User: The target is a glutathione-specific gamma-glutamylcyclotransferase from Trypanosoma: MRAEKVTVSPAGEGAAPLFVFGYGSILWKQQFEYLRALPCCVHGYKRVFYQGSTDHRGVPARPGRVVTLLTCGDPEAWVGGVAFELPVEEEKREKILAQLDDRESGGYEREEVTLYDIKTHERLHLPPGAVCLCYRATEDNPEYLGEAKDEAIAEQILSCEGLSGPNSEYLFKLAEALRKLESADQHVFAVETAALHIMKAQNVPE

The starting binder is this nanobody: EVQLVESGGGVVQPGGSLRLSCVASRITYKIYMMAWYRQTPGNQRDWLATISYKGVTYYADSVKGRFTVSRDNAKNTVYLQMNSLRPEDTALYYCRDQARGYWGQGTLVTVSS

This is the structural model for those sequences.
């Protein structure tokens, strides 16, 4: 007998809840089964377009940009997103986590995060044993691009395309998802504004 | 802001080799992803190779096996080793900061007898 207990929750319940925190493409493109979606935020991070994409949103000749979370020294810094509760069945969880590990094979790493209410910023009281996982890339990621001005990021995004389509689709879908959450994000919206400005300038004859 | 300077271009016979350098200066942060391009008169720039900060490399099919990109992060320098050079490799060679879109001024490579 493994360390796993024989007795589990009654029918319709299972192991302790397991969540995945979405802050990027997972917000509109989950591609996995989930029981519920919980608007929330994490603290001590910033969401930035500093991660490169050489396959899904760009190519090696012209890498695209996608978001990651970076730790920052301001404990009041926060990122709004959605925690997706995975199915209770261990086999489904293993399949979904394997799928996410593969989807994030560009070197994103799992870590556990603490969830906060997106409006009050009070720590969410999850059931005992509940865990929320987050996938993020650090500067050690082989495709990490790093900091650039919002205008340069926007220009790059508008000019890149990969296996998942135009990099601009990623940007606008993310911004739309954040508006539906009523989540503030200065960086994402500044990049969106810069992209729209560039597009307007390109469509004007002068 | 960052300045990129290519060097090492020159005149070489077919079958010869050259090693190009791209030195980045005036930087306050790491330059994570760098690329090499080349351009012939009247044409758009052709991508040749990209290298990540950790040394992961990508090559255009046209130069794979003949060109090798490498870097020395302590010197903020990226190299392009070009072997088995052909007349069609004659071009102005540029490096580019893939994160910020900055280009160098280029270094000319001429392959002729």
């Amino acid at each position: 007998m493994r360390a796993e207990k024989v007795t589990v929750s009654p029918a319709g319940e299972g192991a302790a809840p397991l969540f995945v925190f979405g802050y990027g493409s997972i917000l509109w493109k989950q591609q996995f089964e989930y029981l519920r979606a919980l608007p929330c935020c994490v603290h001590g991070y910033k969401r930035v377009f500093y991660q490169g994409s050489t396959d899904h949103r760009g190519v090696p000749a012209r890498p695209g940009r996608v978001v990651t979370l970076l730790t920052c020294g301001d404990p009041e810094a926060w990122v709004g997103g959605v925690a997706f509760e995975l199915p209770v069945e261990e086999e489904k969880r293993e399949k979904i986590l394997a799928q996410l590990d593969d989807r994030e094979s560009g070197g994103y790493e799992r870590e556990e995060v603490t969830l906060y209410d997106i409006k009050t910023h009070e720590r969410l009281h999850l059931p005992p044993g509940a865990v929320c996982l987050c996938y993020r890339a650090t500067e050690d990621n082989p495709e990490y691009l790093g900091e650039a001005k919002d205008e340069a990021i926007a220009e790059q995004i508008l000019s890149c395309e990969g296996l998942s389509g135009p990099n601009s689709e990623y940007l606008f879908k993310l911004a739309e998802a954040l508006r539906k959450l009523e989540s503030a994000d200065q960086h994402v919206f500044a990049v969106e504004t810069a992209a729209l400005h560039i597009m307007k300038a390109q469509n004007v004859p002068e | 802001e960052v300045q990129l300077v290519e060097s090492g271009g020159g005149v070489v016979q077919p079958g010869g080799s050259l090693r190009l350098s791209c030195v980045a200066s005036r930087i306050t942060y790491k330059i994570y992803m760098m690329a090499w391009y080349r351009q012939t008169p009247g044409n758009q720039r052709d991508w040749l190779a990209t290298i990540s900060y950790k040394g992961v490399t990508y090559y255009a099919d046209s130069v794979k096996g003949r060109f090798t990109v490498s870097r020395d992060n302590a010197k903020n320098t990226v190299y392009l080793q070009m072997n088995s050079l052909r007349p069609e490799d004659t071009a102005l060679y540029y490096c580019r900061d893939q994160a910020r879109g900055y280009w160098g001024q280029g270094t000319l490579v001429t392959v002729s007898s």

Where do they meet?

Reply: Mostly at two target loops, P60 to P63 and E139 to K149, with R65 on a strand and Q156 on a helix nearby. The nanobody uses all three CDRs and some framework residues. Numbering runs sequentially along each chain, with no antibody scheme. The structures and binding effects, however believable, are computed rather than measured. Each variant is compared with the parent sequence, the best design up to that point.

User: What happens with R to Y at position 96 and Q to L at position 98, in CDR3?

Reply: Computed binding goes down sharply. Y96 hydrogen-bonds to target R62, replacing a close pairing of positive charges. But L98, while still against target P63, cannot make glutamine's hydrogen bonds to the backbone of P60 and A61. Binder R100 also loses its bond to target E147. These losses may outweigh the gain.

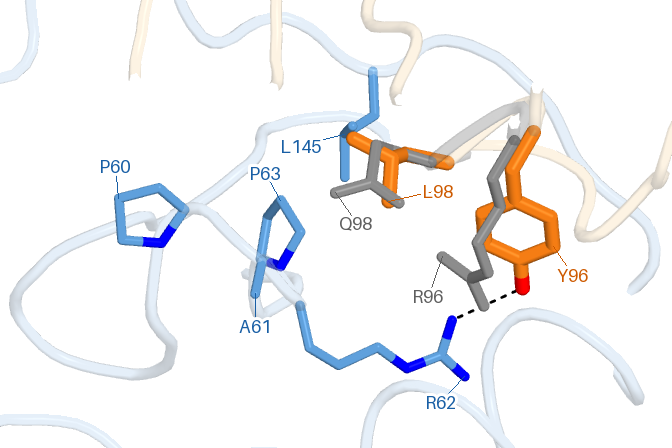
R to Y at position 96 and Q to L at position 98 near target P60 to P63, with old side chains gray, new ones orange and target residues blue. The close-ups each come from a single predicted structure, whose polar contacts are dashed; some don't hold up in repeat predictions, and the text doesn't count them.

User: And Q to L at position 98 with R to Q at position 100?

Reply: This variant comes out far behind in the prediction, with no reliable pose. In the parent sequence, R100 bonds to the backbone of target E147 and rests on A148. Changing it along with Q98 may loosen CDR3 from both target loops.

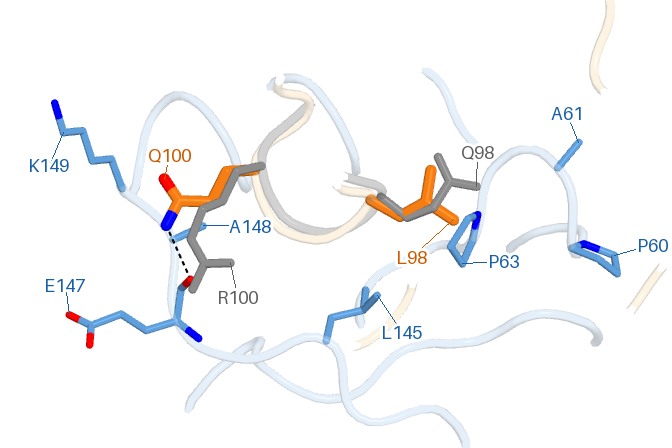
Q to L at position 98 and R to Q at position 100, with target P63, E147 and A148.

User: What about A to P at position 99 and R to Q at position 100?

Reply: Computed binding drops steeply, and the binder's placement is uncertain. A99 lies against target L145, and its backbone bonds to R65. Proline restricts backbone shape and could disturb that arrangement, though losing R100 may also matter.

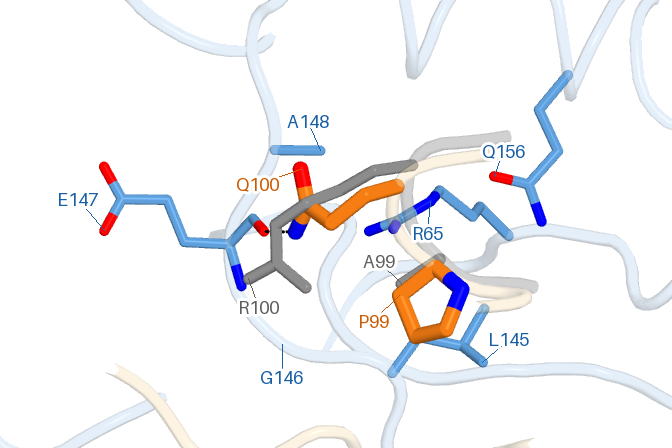
A to P at position 99 and R to Q at position 100, with target R65, L145 and E147.

User: How about V to G at position 56, in CDR2, and R to S at position 96?

Reply: The prediction is about level. G56 gives up valine's packing on target P142, while S96 removes the charge beside R62 without making a lasting contact. Binder Y58 gains a hydrogen bond to target E143. The effects may cancel, or each may be small.

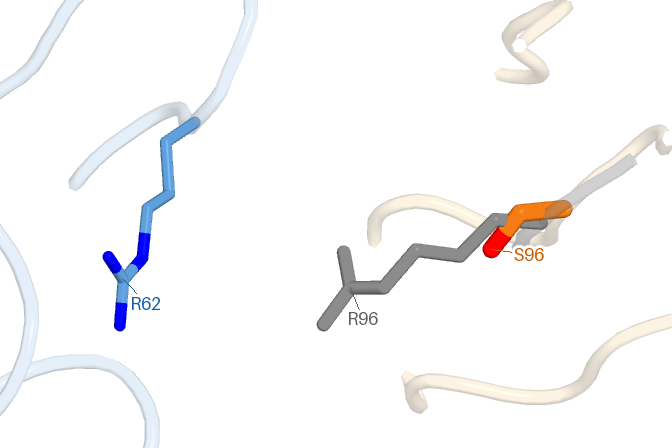
R to S at position 96, beside target R62.

User: And V to P at position 56 with Q to N at position 98?

Reply: It falls far behind in the prediction. P56 still meets target P142. The shorter N98 keeps target P63 and the bond to A61, but loses the bond to P60. That modest change hardly explains so large a drop.

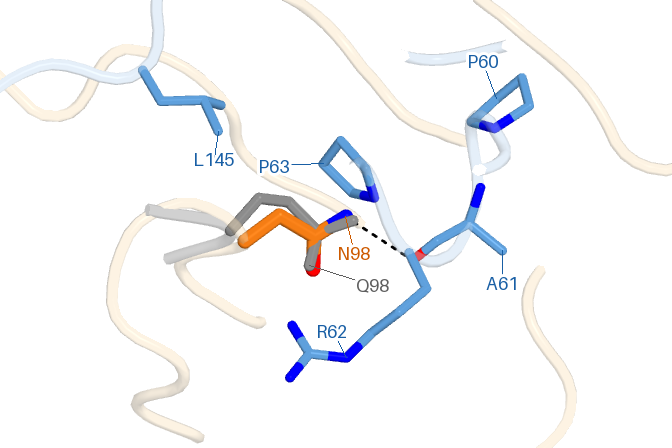
Q to N at position 98, with target P60, A61 and P63.

User: What about Y to D at position 32, in CDR1, and Y to V at position 58?

Reply: Computed binding goes far down, and no dependable pose emerges. Y32 covers target E139 and Y144 to G146, also hydrogen-bonding to E139, while Y58 rests on P60. Both rings are removed, and aspartate may be repelled by E139.

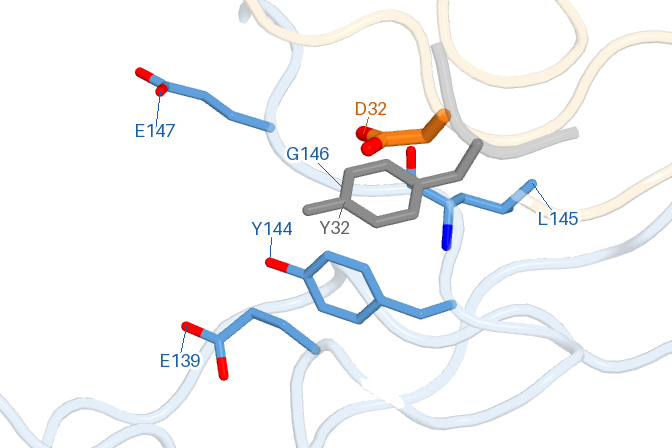
Y to D at position 32, with target E139 and Y144 to G146.

User: And S to P at position 52, in CDR2, with R to K at position 100?

Reply: Computed binding is essentially unchanged. Either residue at 52 only grazes target P142. K100 keeps the bond to target E147's backbone but leaves A148, and binder K54 trades its salt bridge with target D140 for a bond to that residue's backbone. Lysine seems an adequate substitute here.

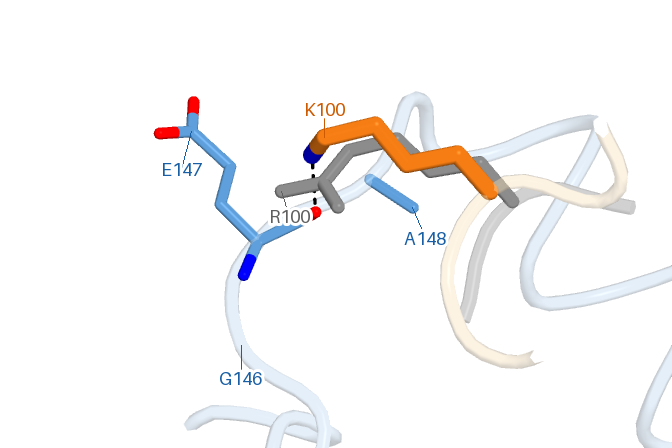
R to K at position 100, with target E147 and A148.

User: What do R to E at position 96 and A to Y at position 99 do?

Reply: They leave the variant far behind in the prediction, without a trustworthy pose. Glutamate could in principle complement target R62, but tyrosine may be too bulky where alanine sits against target R65 and L145. The two effects cannot be separated.

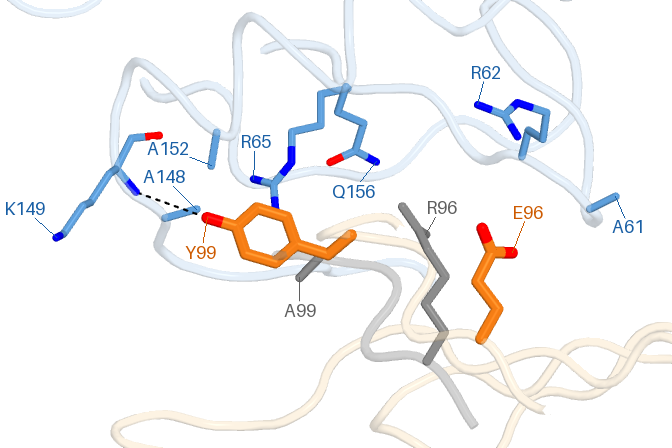
R to E at position 96 and A to Y at position 99, with target R62, R65 and Q156.

User: And Q to F at position 98 with R to Q at position 100?

Reply: Computed binding falls heavily. F98 stays on target P63 and Q100 on A148, but their hydrogen bonds to the backbone of P60, A61 and E147 disappear. Binder A99 also leaves target L145. New contacts from CDR1 and CDR2 apparently fail to compensate.

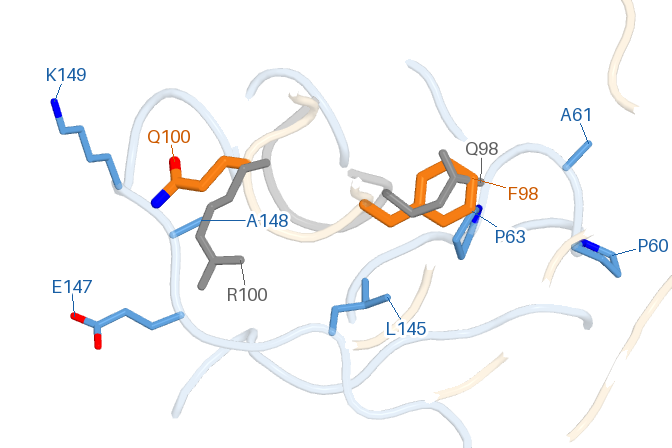
Q to F at position 98 and R to Q at position 100, with target P60, P63 and A148.

User: How do S to G at position 52 and A to S at position 99 fare?

Reply: This variant comes out ahead in the prediction and becomes the parent sequence. S99 keeps alanine's contacts and adds a hydrogen bond to the backbone of target L145, while G52 still just brushes P142. Binder Y58 bonds to target E143, though Y32 loses its packing on E139. The small hydroxyl at 99 is a plausible cause, but glycine may contribute.

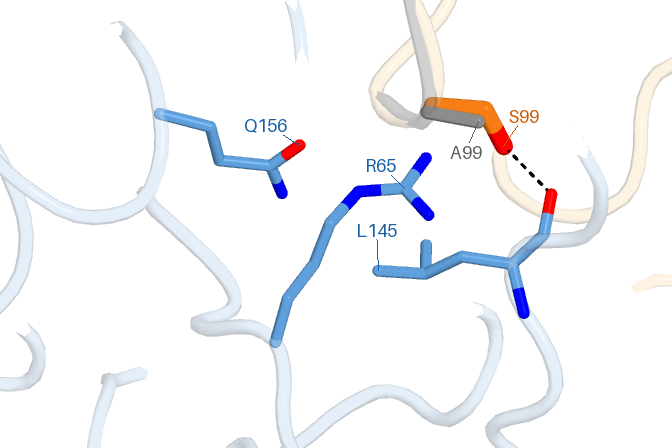
A to S at position 99, with target R65 and L145.

User: What about Y to P at position 32 and G to A at position 52?

Reply: Computed binding plunges, leaving the pose unresolved. Position 52 has already accepted serine and proline, so the likelier cause is losing the ring that covers target Y144 to G146.

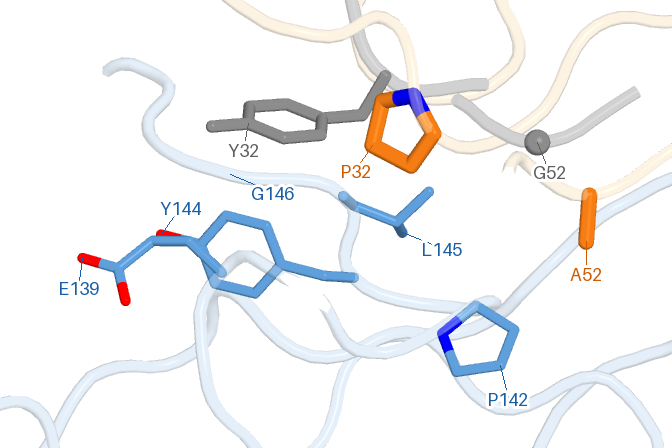
Y to P at position 32 and G to A at position 52, with target P142 and Y144 to G146.

User: And R to L at position 96 with Q to F at position 98?

Reply: The two designs roughly tie in the prediction. L96 removes the charge near target R62 but finds no stable partner. F98 packs against target A61 and P63, giving up hydrogen bonds to A61 and Q156, and binder S99 loses its packing on target L145. Reduced repulsion and new packing may offset those losses.

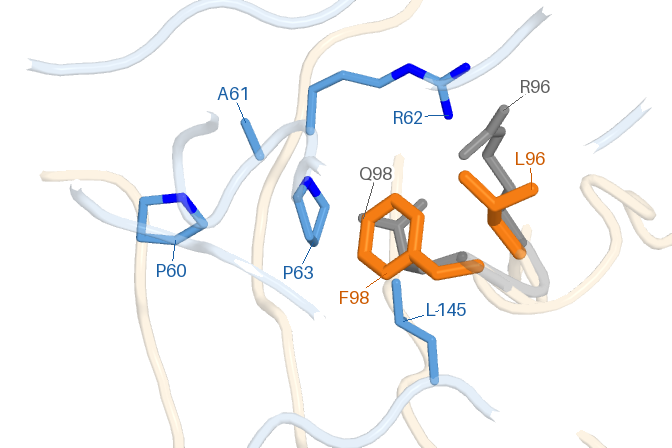
R to L at position 96 and Q to F at position 98, with target A61, R62 and P63.

User: How about Y to D at position 32 and S to T at position 99?

Reply: It ends up far behind in the prediction, with no convincing placement. Aspartate again replaces the ring on target Y144 to G146. Threonine's extra methyl might crowd target L145, but this pairing cannot show that.

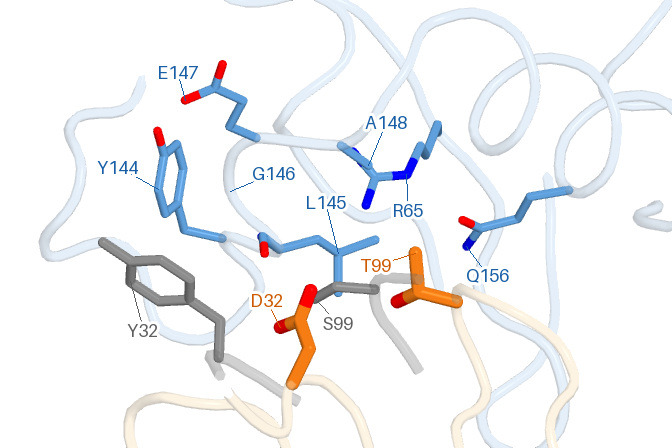
Y to D at position 32 and S to T at position 99, with target R65, Y144 and L145.

User: And Y to W at position 32 with R to Y at position 96?

Reply: Computed binding goes up, and both mutations enter the parent sequence. The larger W32 covers target Y144 to G146 and restores packing on E139. Y96 replaces the like-charge pairing with a hydrogen bond to target R62. Either or both could account for the gain.

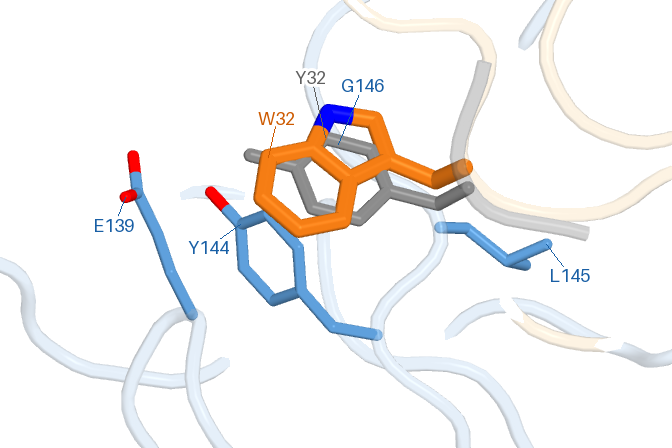
Y to W at position 32, with target E139 and Y144 to G146.

User: What about W to Y at position 32 and Q to L at position 98?

Reply: That comes out behind in the prediction. Y32 loses the packing on target E139. L98 keeps target P63 and a bond from its own backbone to Q156, but drops the bonds to P60 and A61, with nothing new in exchange.

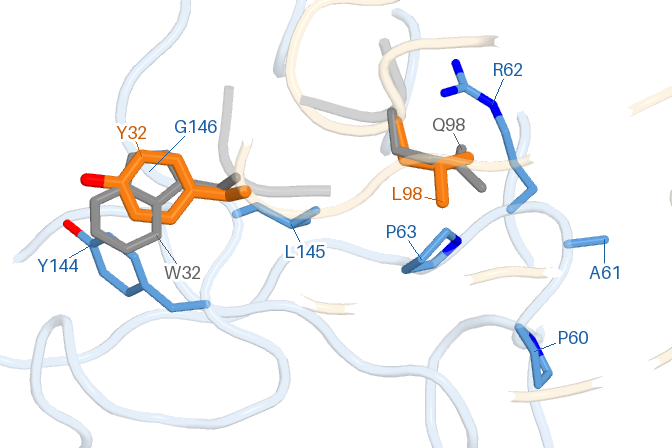
W to Y at position 32 and Q to L at position 98, with target P60, P63 and L145.

User: And W to Y at position 32 with S to Y at position 99?

Reply: Computed binding goes down a long way, and the pose is unreliable. Y32 is compatible with earlier designs, so suspicion falls on Y99, whose ring may not fit where serine bonds to target R65 and L145.

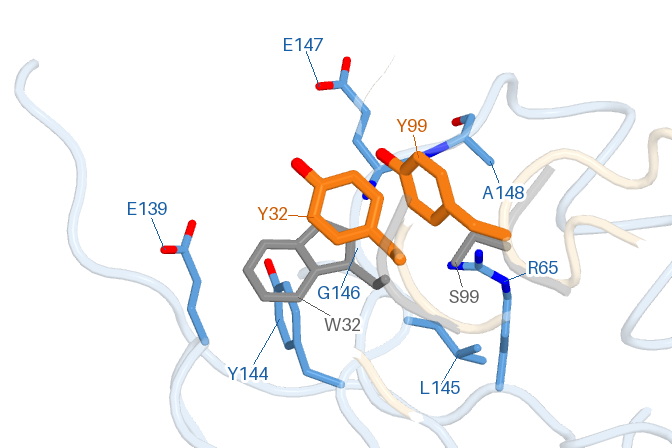
W to Y at position 32 and S to Y at position 99, overlaid on the parent's pose, with target R65 and L145.

User: What happens with Q to L at position 98 and R to H at position 100?

Reply: The variant moves ahead in the prediction and is the new parent sequence. L98 again forgoes the bonds to target P60 and A61, but now packs on R62 as well as P63, keeping its backbone bond to Q156. H100 preserves arginine's contacts with target E147 and A148. Leucine's value seems to depend on its neighbours, here W32, Y96 and H100, and neither mutation can be credited alone.

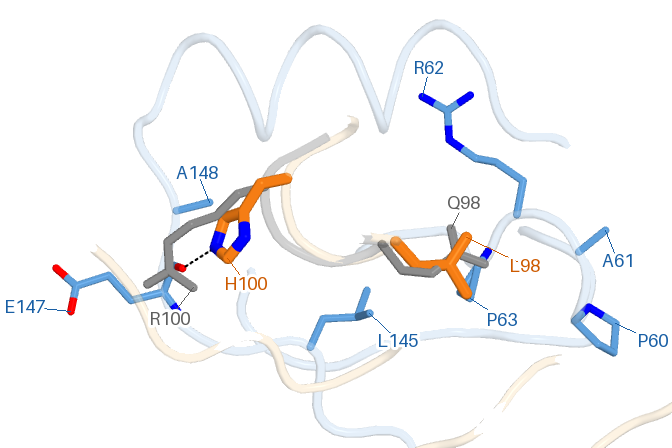
Q to L at position 98 and R to H at position 100, with target R62, P63 and E147.

User: And Y to R at position 58 with Y to R at position 96?

Reply: Computed binding drops sharply. R58 stays on target P60, bonds to target T54 and forms a salt bridge with E143. But R96 loses tyrosine's packing on target R62 and only skims A61. Binder L98, M33 and T50 also lose contacts with target R62, P63 and P60, respectively. Loosening that loop probably costs more than the salt bridge returns.

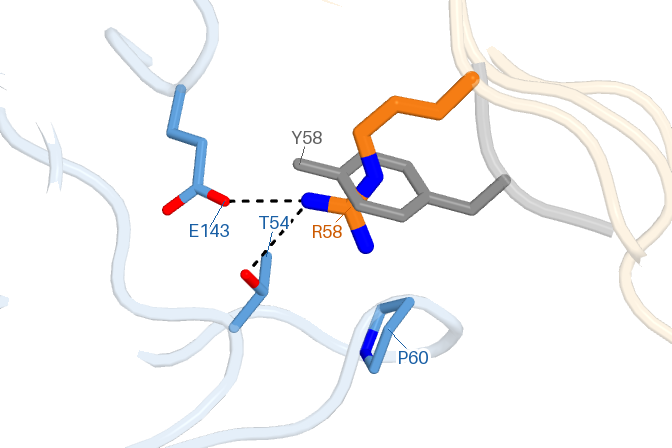
Y to R at position 58, with target T54, P60 and E143.

User: Which design is best overall?

Reply: The one carrying W32, G52, Y96, L98, S99 and H100, which has a confidently modelled interface and comes out far ahead of the start in the prediction: EVQLVESGGGVVQPGGSLRLSCVASRITYKIWMMAWYRQTPGNQRDWLATIGYKGVTYYADSVKGRFTVSRDNAKNTVYLQMNSLRPEDTALYYCYDLSHGYWGQGTLVTVSS

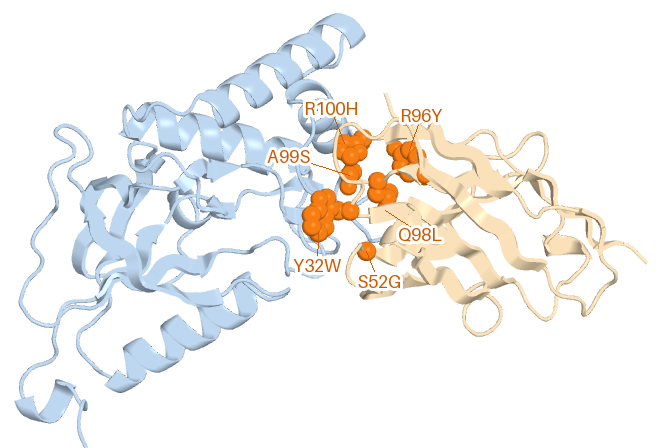
The whole final complex, with the target pale blue, the binder pale orange and side chains that differ from the start as orange spheres.

User: So what does this target want from a binder?

Reply: The predictions favor holding both target loops at once. On one, a large aromatic at binder position 32 covers target E139 and Y144 to G146. A small residue at 99, preferably serine, bonds to target R65 and L145, and a hydrogen-bond donor at 100, such as histidine, reaches E147's backbone. Binder K54 pairs with target D140.

On the other loop, they favor tyrosine at 96 against target R62. Position 98 suits glutamine for backbone bonds, or leucine for packing alongside W32, Y96 and H100. Binder Y37 and T50 bond to this loop's backbone and W47 packs against it, while M33 and Y58 touch both loops.

They argue against aspartate or proline at 32, bulk or proline at 99, glutamine at 100 and a return to arginine at 96. Since every mutation comes paired with another, these preferences are inferences from combinations.